User: The target is a bacterial Hpt domain-containing protein: MTGDGLSSPVDLSYLQEYTDGDTEMIASLLDVFRETVSESLEVLKSAIQDPSMASWKSAAHKLKGAAGYVGATHMKALCDTAQNMDEGTLEEKQARFNEILYSYERVTLFLKERKL

The starting nanobody, numbered sequentially along its chain, is: QVQLVETGGGLVQAGGSLRLSCAASGRLTDEIIVAWFRQAPGTEREFVALIKNEGLILYADSVKGRFVISRDNDKNMAYLQMNSLKSEDTAIYYCGARRYDPRNIGGKPERYAYWGQGTQVTVSS

Structure prediction before any mutation:
Amino acid sequence: MTGDGLSSPVDLSYLQEYTDGDTEMIASLLDVFRETVSESLEVLKSAIQDPSMASWKSAAHKLKGAAGYVGATHMKALCDTAQNMDEGTLEEKQARFNEILYSYERVTLFLKERKL
Amino acid sequence: QVQLVETGGGLVQAGGSLRLSCAASGRLTDEIIVAWFRQAPGTEREFVALIKNEGLILYADSVKGRFVISRDNDKNMAYLQMNSLKSEDTAIYYCGARRYDPRNIGGKPERYAYWGQGTQVTVSS
């Protein structure tokens, strides 16, 4: 039984395959994910007001990587979109940040419901 | 091809620390996973820790919070800092390497292509 890939914030089948079904390894990956995202979201938020895109792209890249390691494919796609911005108004960056934050909140709720 | 040599093993009292080193003959890039495994007599080789880069470091539950894996690609070295050692940590420690596979990061020994000869760690009570 696999989760709905489009509606599921996390692809649990991917996590099972990625870790050879090792529940301790899954937990460790999710801990690393939460720590990385927490740090990088703060950087991304601060970068909204920075006219240089360097910090924005760097934070988005880290978020994309972290989302990828845990099978959060929708979140990864949003981070990829943010990473590929060569420029952006404050309003555009705020919108991209809000989408990513919301996707992370969905991932967090999904994992909490499963005691992960 | 990567050839690996472990050093730093020895006899240590429980509660003590040791630092293991793994020297690689080939270039260590972020596309190479370096891992530590251990094996006590009569048991299978057990995953301890792996590192790809700062963003992907994993530990077995039995060592989490006590062991720290790191690597220095410029020196072709990986390290395992072992703190608060217990008698249960007594084993031969092996450094292993594999190419990163985005579909599988698992800690099964058969997924690792390159191995050192091992270094003995003995923790006395």
């Amino acid at each position: 039984m696999t989760g709905d890939g489009l509606s599921s914030p996390v692809d649990l089948s991917y996590l099972q395959e990625y870790t050879d079904g090792d529940t301790e390894m899954i937990a460790s990956l999710l801990d690393v994910f939460r720590e990385t995202v927490s740090e990088s979201l703060e950087v991304l938020k601060s970068a909204i007001q920075d006219p240089s895109m360097a910090s924005w792209k760097s934070a988005a890249h880290k978020l994309k990587g972290a989302a990828g390691y845990v099978g959060a494919t929708h979140m990864k796609a949003l981070c990829d979109t943010a990473q590929n911005m060569d420029e952006g108004t404050l309003e555009e960056k705020q919108a991209r940040f809000n989408e990513i934050l919301y996707s992370y909140e969905r991932v967090t709720l999904f994992l909490k419901e499963r005691k992960l | 091809q990567v050839q690996l040599v472990e050093t730093g093993g020895g006899l240590v009292q429980a509660g003590g620390s040791l630092r293991l080193s793994c020297a690689a003959s080939g270039r260590l890039t972020d596309e190479i996973i370096v891992a530590w495994f251990r094996q006590a007599p009569g048991t299978e080789r057990e995953f301890v820790a792996l590192i790809k880069n700062e963003g992907l470091i994993l530990y077995a539950d039995s060592v989490k919070g006590r062991f720290v894996i790191s690597r220095d690609n410029d020196k072709n070295m990986a390290y395992l800092q072992m703190n608060s050692l217990k008698s249960e940590d007594t084993a031969i420690y092996y450094c292993g390497a594999r190419r990163y596979d985005p579909r599988n990061i698992g800690g099964k020994p058969e997924r690792y292509a390159y191995w050192g000869q091992g270094t003995q760690v003995t923790v006395s009570s």

Expert: All structures and binding outcomes here are computed predictions, not laboratory measurements.

User: The binder's Gly55, in CDR2, grazes the target's Val32 and Tyr69. Is changing glycine 55 to valine harmful or helpful?

Expert: Helpful, the predictions say, so this mutant becomes the reference. Val55 rests against the target's Thr36, Lys62 and Tyr69, probably filling space glycine leaves empty. Nearby, the binder's Lys52 and Asn53 gain hydrogen bonds to Tyr69, and its Glu54 a salt bridge to Lys62, although its Gly106 loses a backbone bond to target Tyr18.

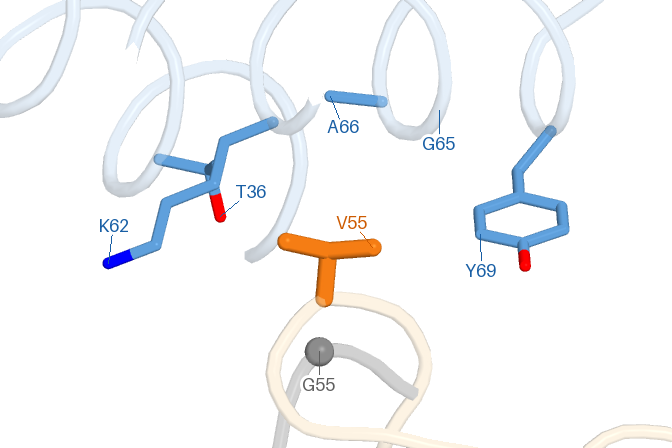
Glycine 55 to valine near Thr36, Lys62 and Tyr69, with the old residue gray, the new orange and target residues blue. Throughout, dashed lines are the polar contacts of just the one model drawn; the text follows the consensus of the predictions, so the two can differ.

User: In CDR3, Asp101 only brushes target Tyr18. Is aspartate 101 to glutamate an upgrade or a downgrade?

Expert: A large predicted downgrade, with no reliable docking. Interface contacts don't explain it; perhaps the shorter side chain supports the loop's shape.

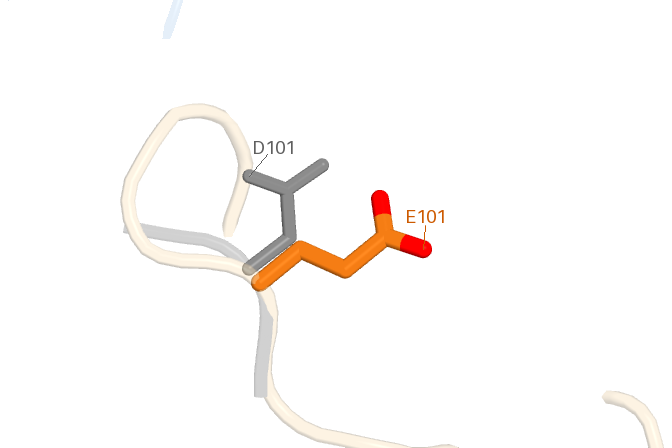
Aspartate 101 to glutamate, with no target residue close enough to show.

User: Lys52 and Leu56 both lie against target Tyr69, the lysine also hydrogen-bonding to it. Do lysine 52 to phenylalanine and leucine 56 to aspartate make the binder less effective?

Expert: Yes, far less in the model, which cannot place it confidently. Losing the hydrogen bond or putting charge beside the aromatic ring could each be responsible.

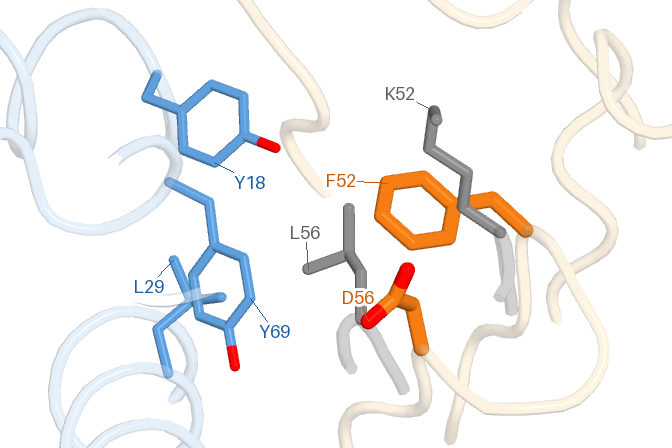
Lysine 52 to phenylalanine and leucine 56 to aspartate, with target Tyr18, Leu29 and Tyr69.

User: Ile57 in CDR2 skims target Val32, and Arg111 in CDR3 forms a salt bridge with target Asp20. What do isoleucine 57 to phenylalanine and arginine 111 to tryptophan do to the interaction?

Expert: They are predicted to loosen it greatly, leaving the pose uncertain. Tryptophan cannot replace the charge pair, though the bulkier Phe57 may also contribute.

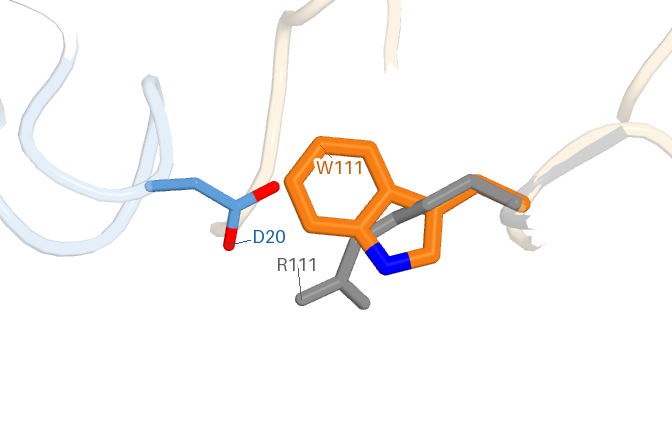
Arginine 111 to tryptophan near target Asp20, overlaid on the earlier design's pose.

User: Arg103 in CDR3 has little contact with target Glu17 and Tyr18. Would arginine 103 to tyrosine disrupt binding?

Expert: No, predicted binding looks undisturbed. Tyr103 leans on target Tyr14 without evident benefit, so the reference stays.

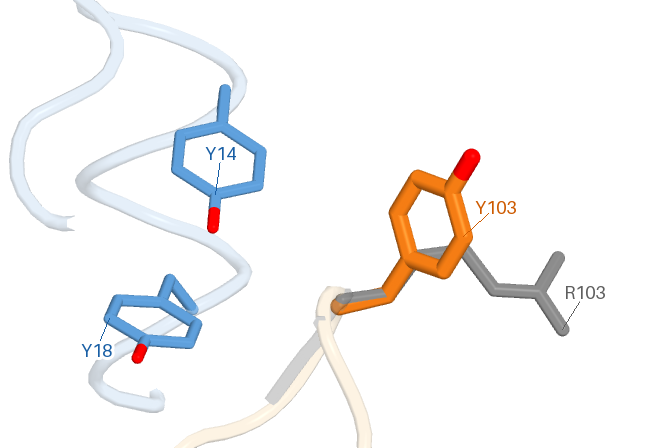
Arginine 103 to tyrosine, with target Tyr14 and Tyr18.

User: The binder's Tyr100 hydrogen-bonds to target Tyr18 and sits against both Tyr18 and Tyr69. Does tyrosine 100 to valine help or harm?

Expert: It harms predicted binding. Val100 has no consistent target contact, and CDR2 loses links to the target's Thr36, Lys62 and Tyr69, despite small gains elsewhere in CDR3. Valine is probably too short to bridge the tyrosines, and its side chain cannot hydrogen-bond.

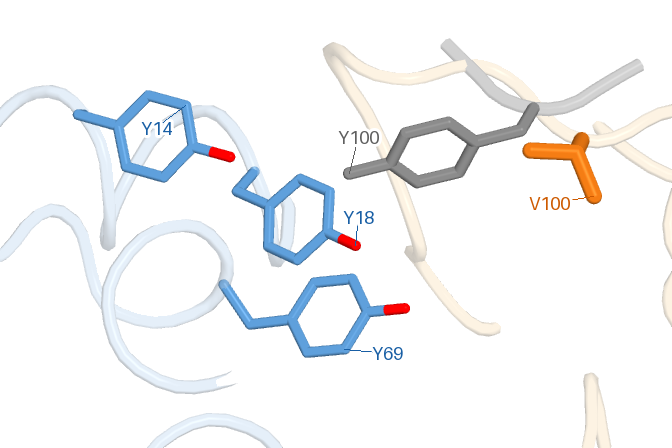
Tyrosine 100 to valine, with target Tyr14, Tyr18 and Tyr69.

User: Ile105 in CDR3 touches target Tyr18 and Thr19, with a backbone-to-backbone hydrogen bond to Tyr18. Is isoleucine 105 to phenylalanine an upgrade or a downgrade?

Expert: A large computed downgrade. Phe105 keeps its Tyr18 contacts and trades Thr19 for target Met25. That hardly explains the drop; the ring may be too bulky.

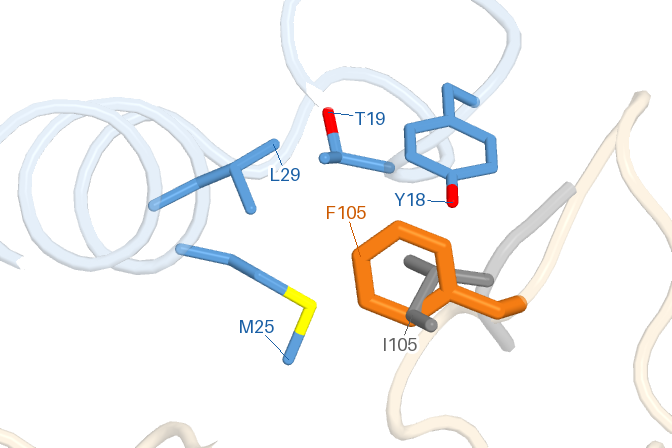
Isoleucine 105 to phenylalanine, with target Tyr18, Thr19, Met25 and Leu29.

User: Next door, Gly106 just grazes target Tyr18. Does glycine 106 to glutamate make the binder less effective?

Expert: Yes, much less by prediction, and no dependable pose emerges. The loop may need glycine's small size or backbone freedom.

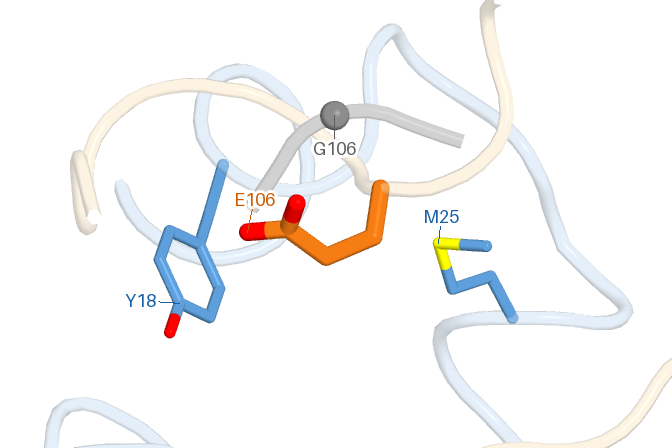
Glycine 106 to glutamate near target Tyr18 and Met25, overlaid on the earlier design's pose.

User: With Ile105 still against target Tyr18 and Thr19, what does isoleucine 105 to leucine do?

Expert: It tightens the modelled interaction, giving a new reference. Leu105 keeps the backbone bond and lies against Tyr18 and Met25, while the binder's Asn104 loses a hydrogen bond to target Glu17's backbone. Phenylalanine reaches the same partners, so leucine's advantage is probably its shape.

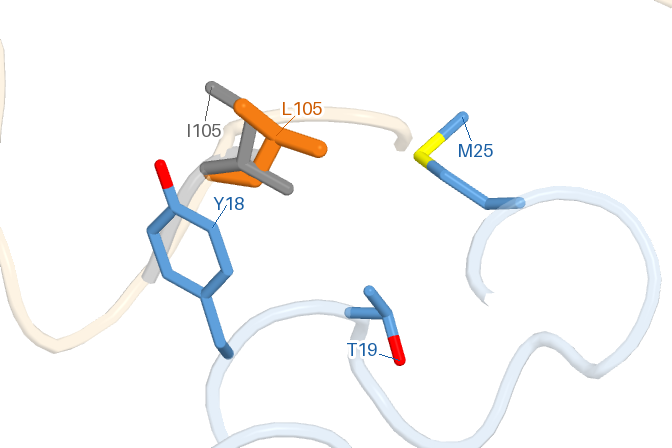
Isoleucine 105 to leucine, with target Tyr18, Thr19 and Met25.

User: Asn53 hydrogen-bonds to target Tyr69, while Arg103 brushes target Glu17 and Tyr18. Would asparagine 53 to phenylalanine with arginine 103 to methionine disrupt binding?

Expert: Yes, predicted binding weakens. Met103 reaches target Tyr14, but Phe53 finds no stable contact, the Glu54 salt bridge goes, and Val55 leaves target Thr36 and Lys62. That suggests an unsettled CDR2, though neither change is isolated.

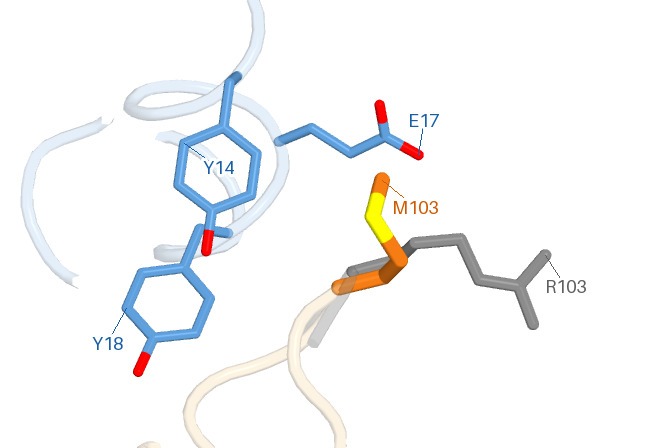
Arginine 103 to methionine, with target Tyr14, Glu17 and Tyr18.

User: Leu56 rests on target Tyr69, and Gly107 in CDR3 skims target Met25. Are leucine 56 to phenylalanine and glycine 107 to alanine harmful or helpful?

Expert: Very harmful, the model suggests, with no trustworthy pose. Both add bulk, and either might crowd its surroundings.

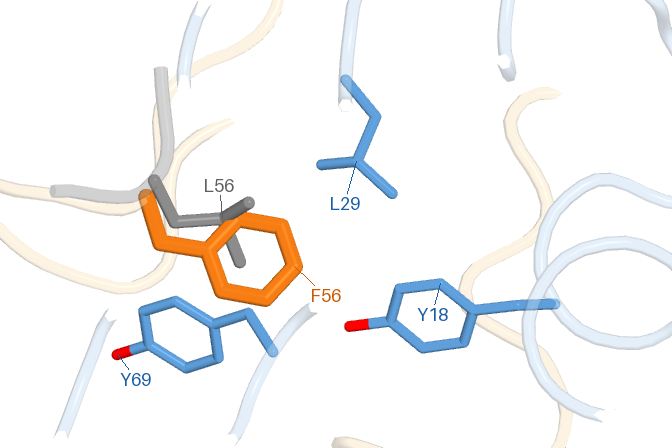
Leucine 56 to phenylalanine, with target Tyr18, Leu29 and Tyr69.

User: Asp101 grazes target Tyr18, and Leu105 holds target Tyr18 and Met25. Is aspartate 101 to leucine with leucine 105 to isoleucine an upgrade or a downgrade?

Expert: A steep predicted downgrade, without convincing docking. Earlier designs dock with Ile105, so suspicion falls on losing Asp101, as with the glutamate mutant.

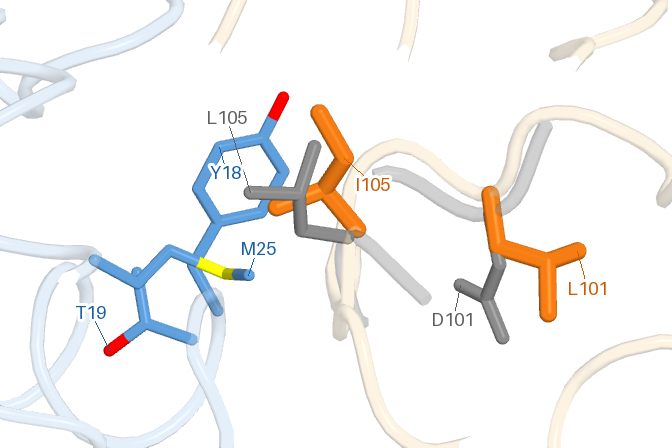
Aspartate 101 to leucine and leucine 105 to isoleucine, with target Tyr18, Thr19 and Met25.

User: Arg103 remains marginal beside target Glu17 and Tyr18. With Leu105 present, does arginine 103 to tyrosine make the binder less effective?

Expert: Yes, it is computed to be less effective. Tyr103 only brushes the same residues, so the contacts offer no clear explanation.

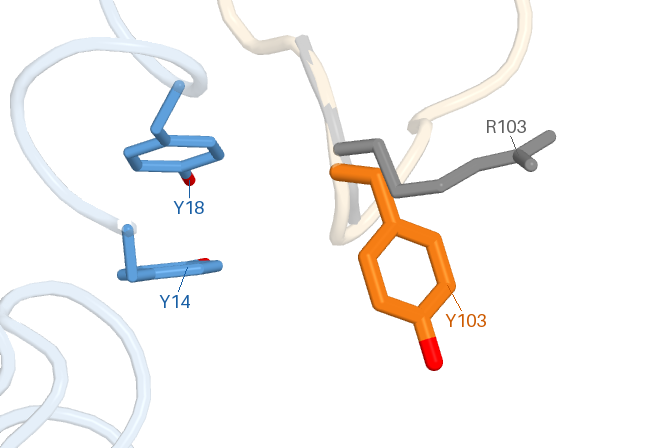
Arginine 103 to tyrosine, with target Tyr14 and Tyr18.

User: Asn104 hydrogen-bonds to target Asp20, and Leu105 sits against target Tyr18 and Met25. What do asparagine 104 to histidine and leucine 105 to isoleucine do?

Expert: They loosen the predicted interaction sharply. His104 bonds to target Glu17's backbone instead of Asp20, while Ile105 keeps leucine's contacts and adds target Thr19. Losing the Asp20 bond may compound the return to the less favored isoleucine.

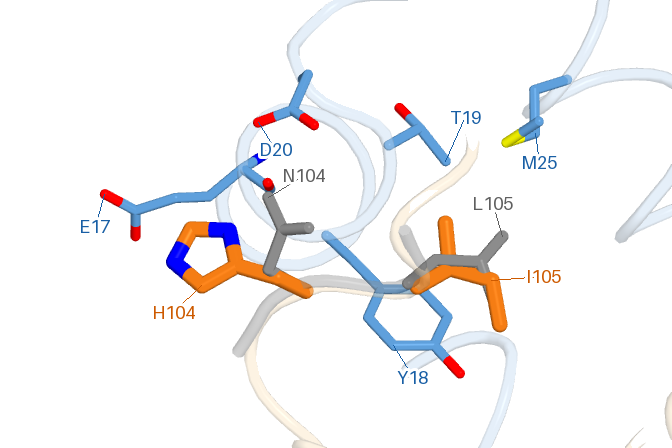
Asparagine 104 to histidine and leucine 105 to isoleucine, with target Glu17, Tyr18, Asp20 and Met25.

User: Gly107 makes only glancing contact with target Met25. Would glycine 107 to arginine disrupt binding?

Expert: Yes, severely in the predictions, which settle on no pose. Despite acidic target residues nearby, this position may have no room for a side chain.

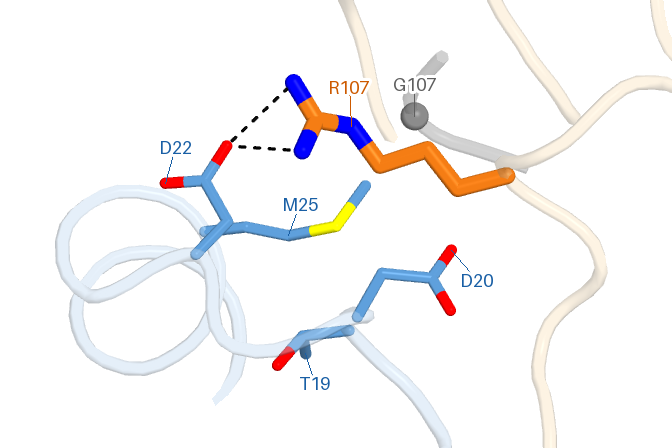
Glycine 107 to arginine, with target Thr19, Asp20, Asp22 and Met25.

User: Tyr100 spans target Tyr18 and Tyr69, hydrogen-bonding to Tyr18, and Lys108 in CDR3 lies against target Asp20. Are tyrosine 100 to histidine and lysine 108 to arginine harmful or helpful?

Expert: Helpful by prediction, and this mutant becomes the reference. His100, another polar ring, preserves tyrosine's contacts. Arg108 adds a hydrogen bond to Asp20's backbone, and the binder's Arg103 now settles against target Glu17. The extra bond may help, but the changes share the credit.

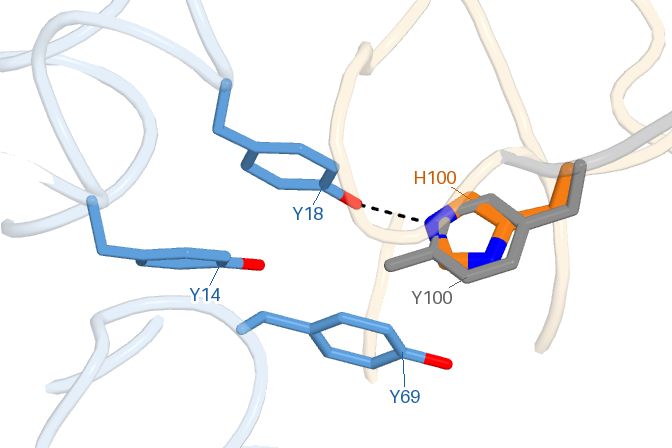
Tyrosine 100 to histidine, with target Tyr14, Tyr18 and Tyr69.

User: Val55 nestles against the target's Thr36, Lys62, Gly65 and Tyr69. Is valine 55 to alanine an upgrade or a downgrade?

Expert: A predicted downgrade. Ala55 merely skims target Val32, Thr36 and Tyr69. Like glycine, it seems too small to fill the space.

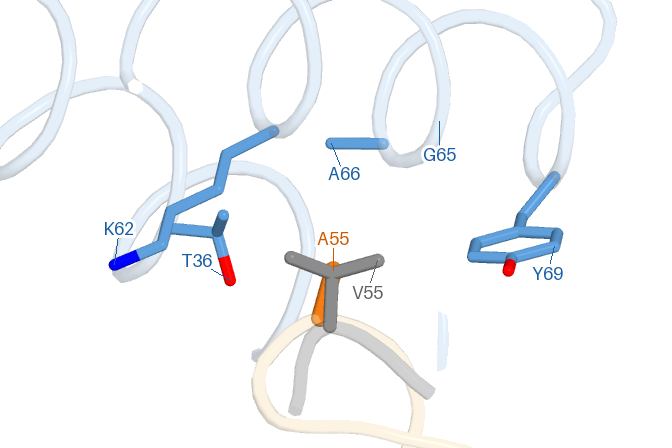
Valine 55 to alanine, with target Thr36, Lys62, Gly65 and Tyr69.

User: Arg103 now forms a salt bridge with target Glu17. Does arginine 103 to tyrosine make this reference less effective?

Expert: No, about equally effective in the model. Tyr103 lies against target Tyr14 and Glu17, perhaps offsetting the lost charge pair. The reference stays.

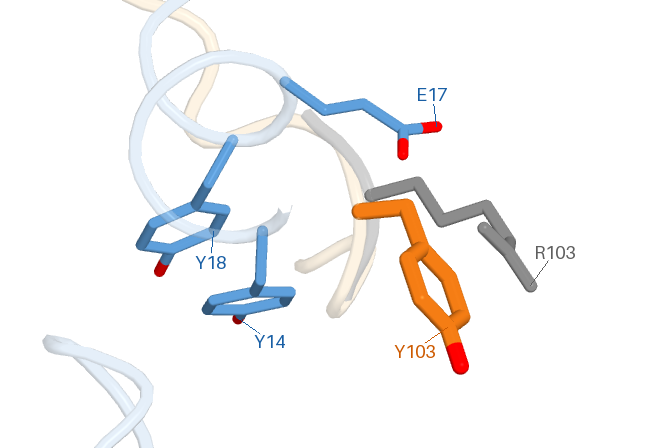
Arginine 103 to tyrosine, with target Tyr14, Glu17 and Tyr18.

User: Which design comes out best, and what does this target want?

Expert: The best carries Val55, His100, Leu105 and Arg108, and is predicted to bind far better than the start, with a confidently modelled interface: QVQLVETGGGLVQAGGSLRLSCAASGRLTDEIIVAWFRQAPGTEREFVALIKNEVLILYADSVKGRFVISRDNDKNMAYLQMNSLKSEDTAIYYCGARRHDPRNLGGRPERYAYWGQGTQVTVSS

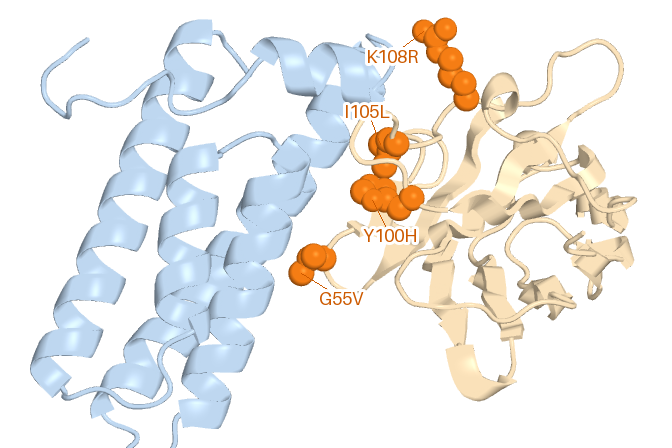
The final complex, with the target pale blue, the binder pale orange and changed side chains as orange spheres.

The predictions favor a CDR2 gathered around target Tyr69, with hydrogen bonds from Lys52 and Asn53 and nonpolar contact from Val55 and Leu56, while Glu54 pairs with target Lys62. The binder's Phe47 and Leu58, never varied, cover the target's Met25.

In CDR3, they favor a hydrogen-bonding ring at 100 between the target's Tyr18 and Tyr69, leucine at 105 against its Tyr18 and Met25, and polar or positive partners for its Asp20: Asn104, Arg108 and Arg111. Position 103 is more tolerant, though tyrosine never improves on arginine.

They argue against shrinking position 55, valine at 100, phenylalanine at 105, and replacing Asp101, Gly106 or Gly107, which hardly touch the target yet may shape the loop.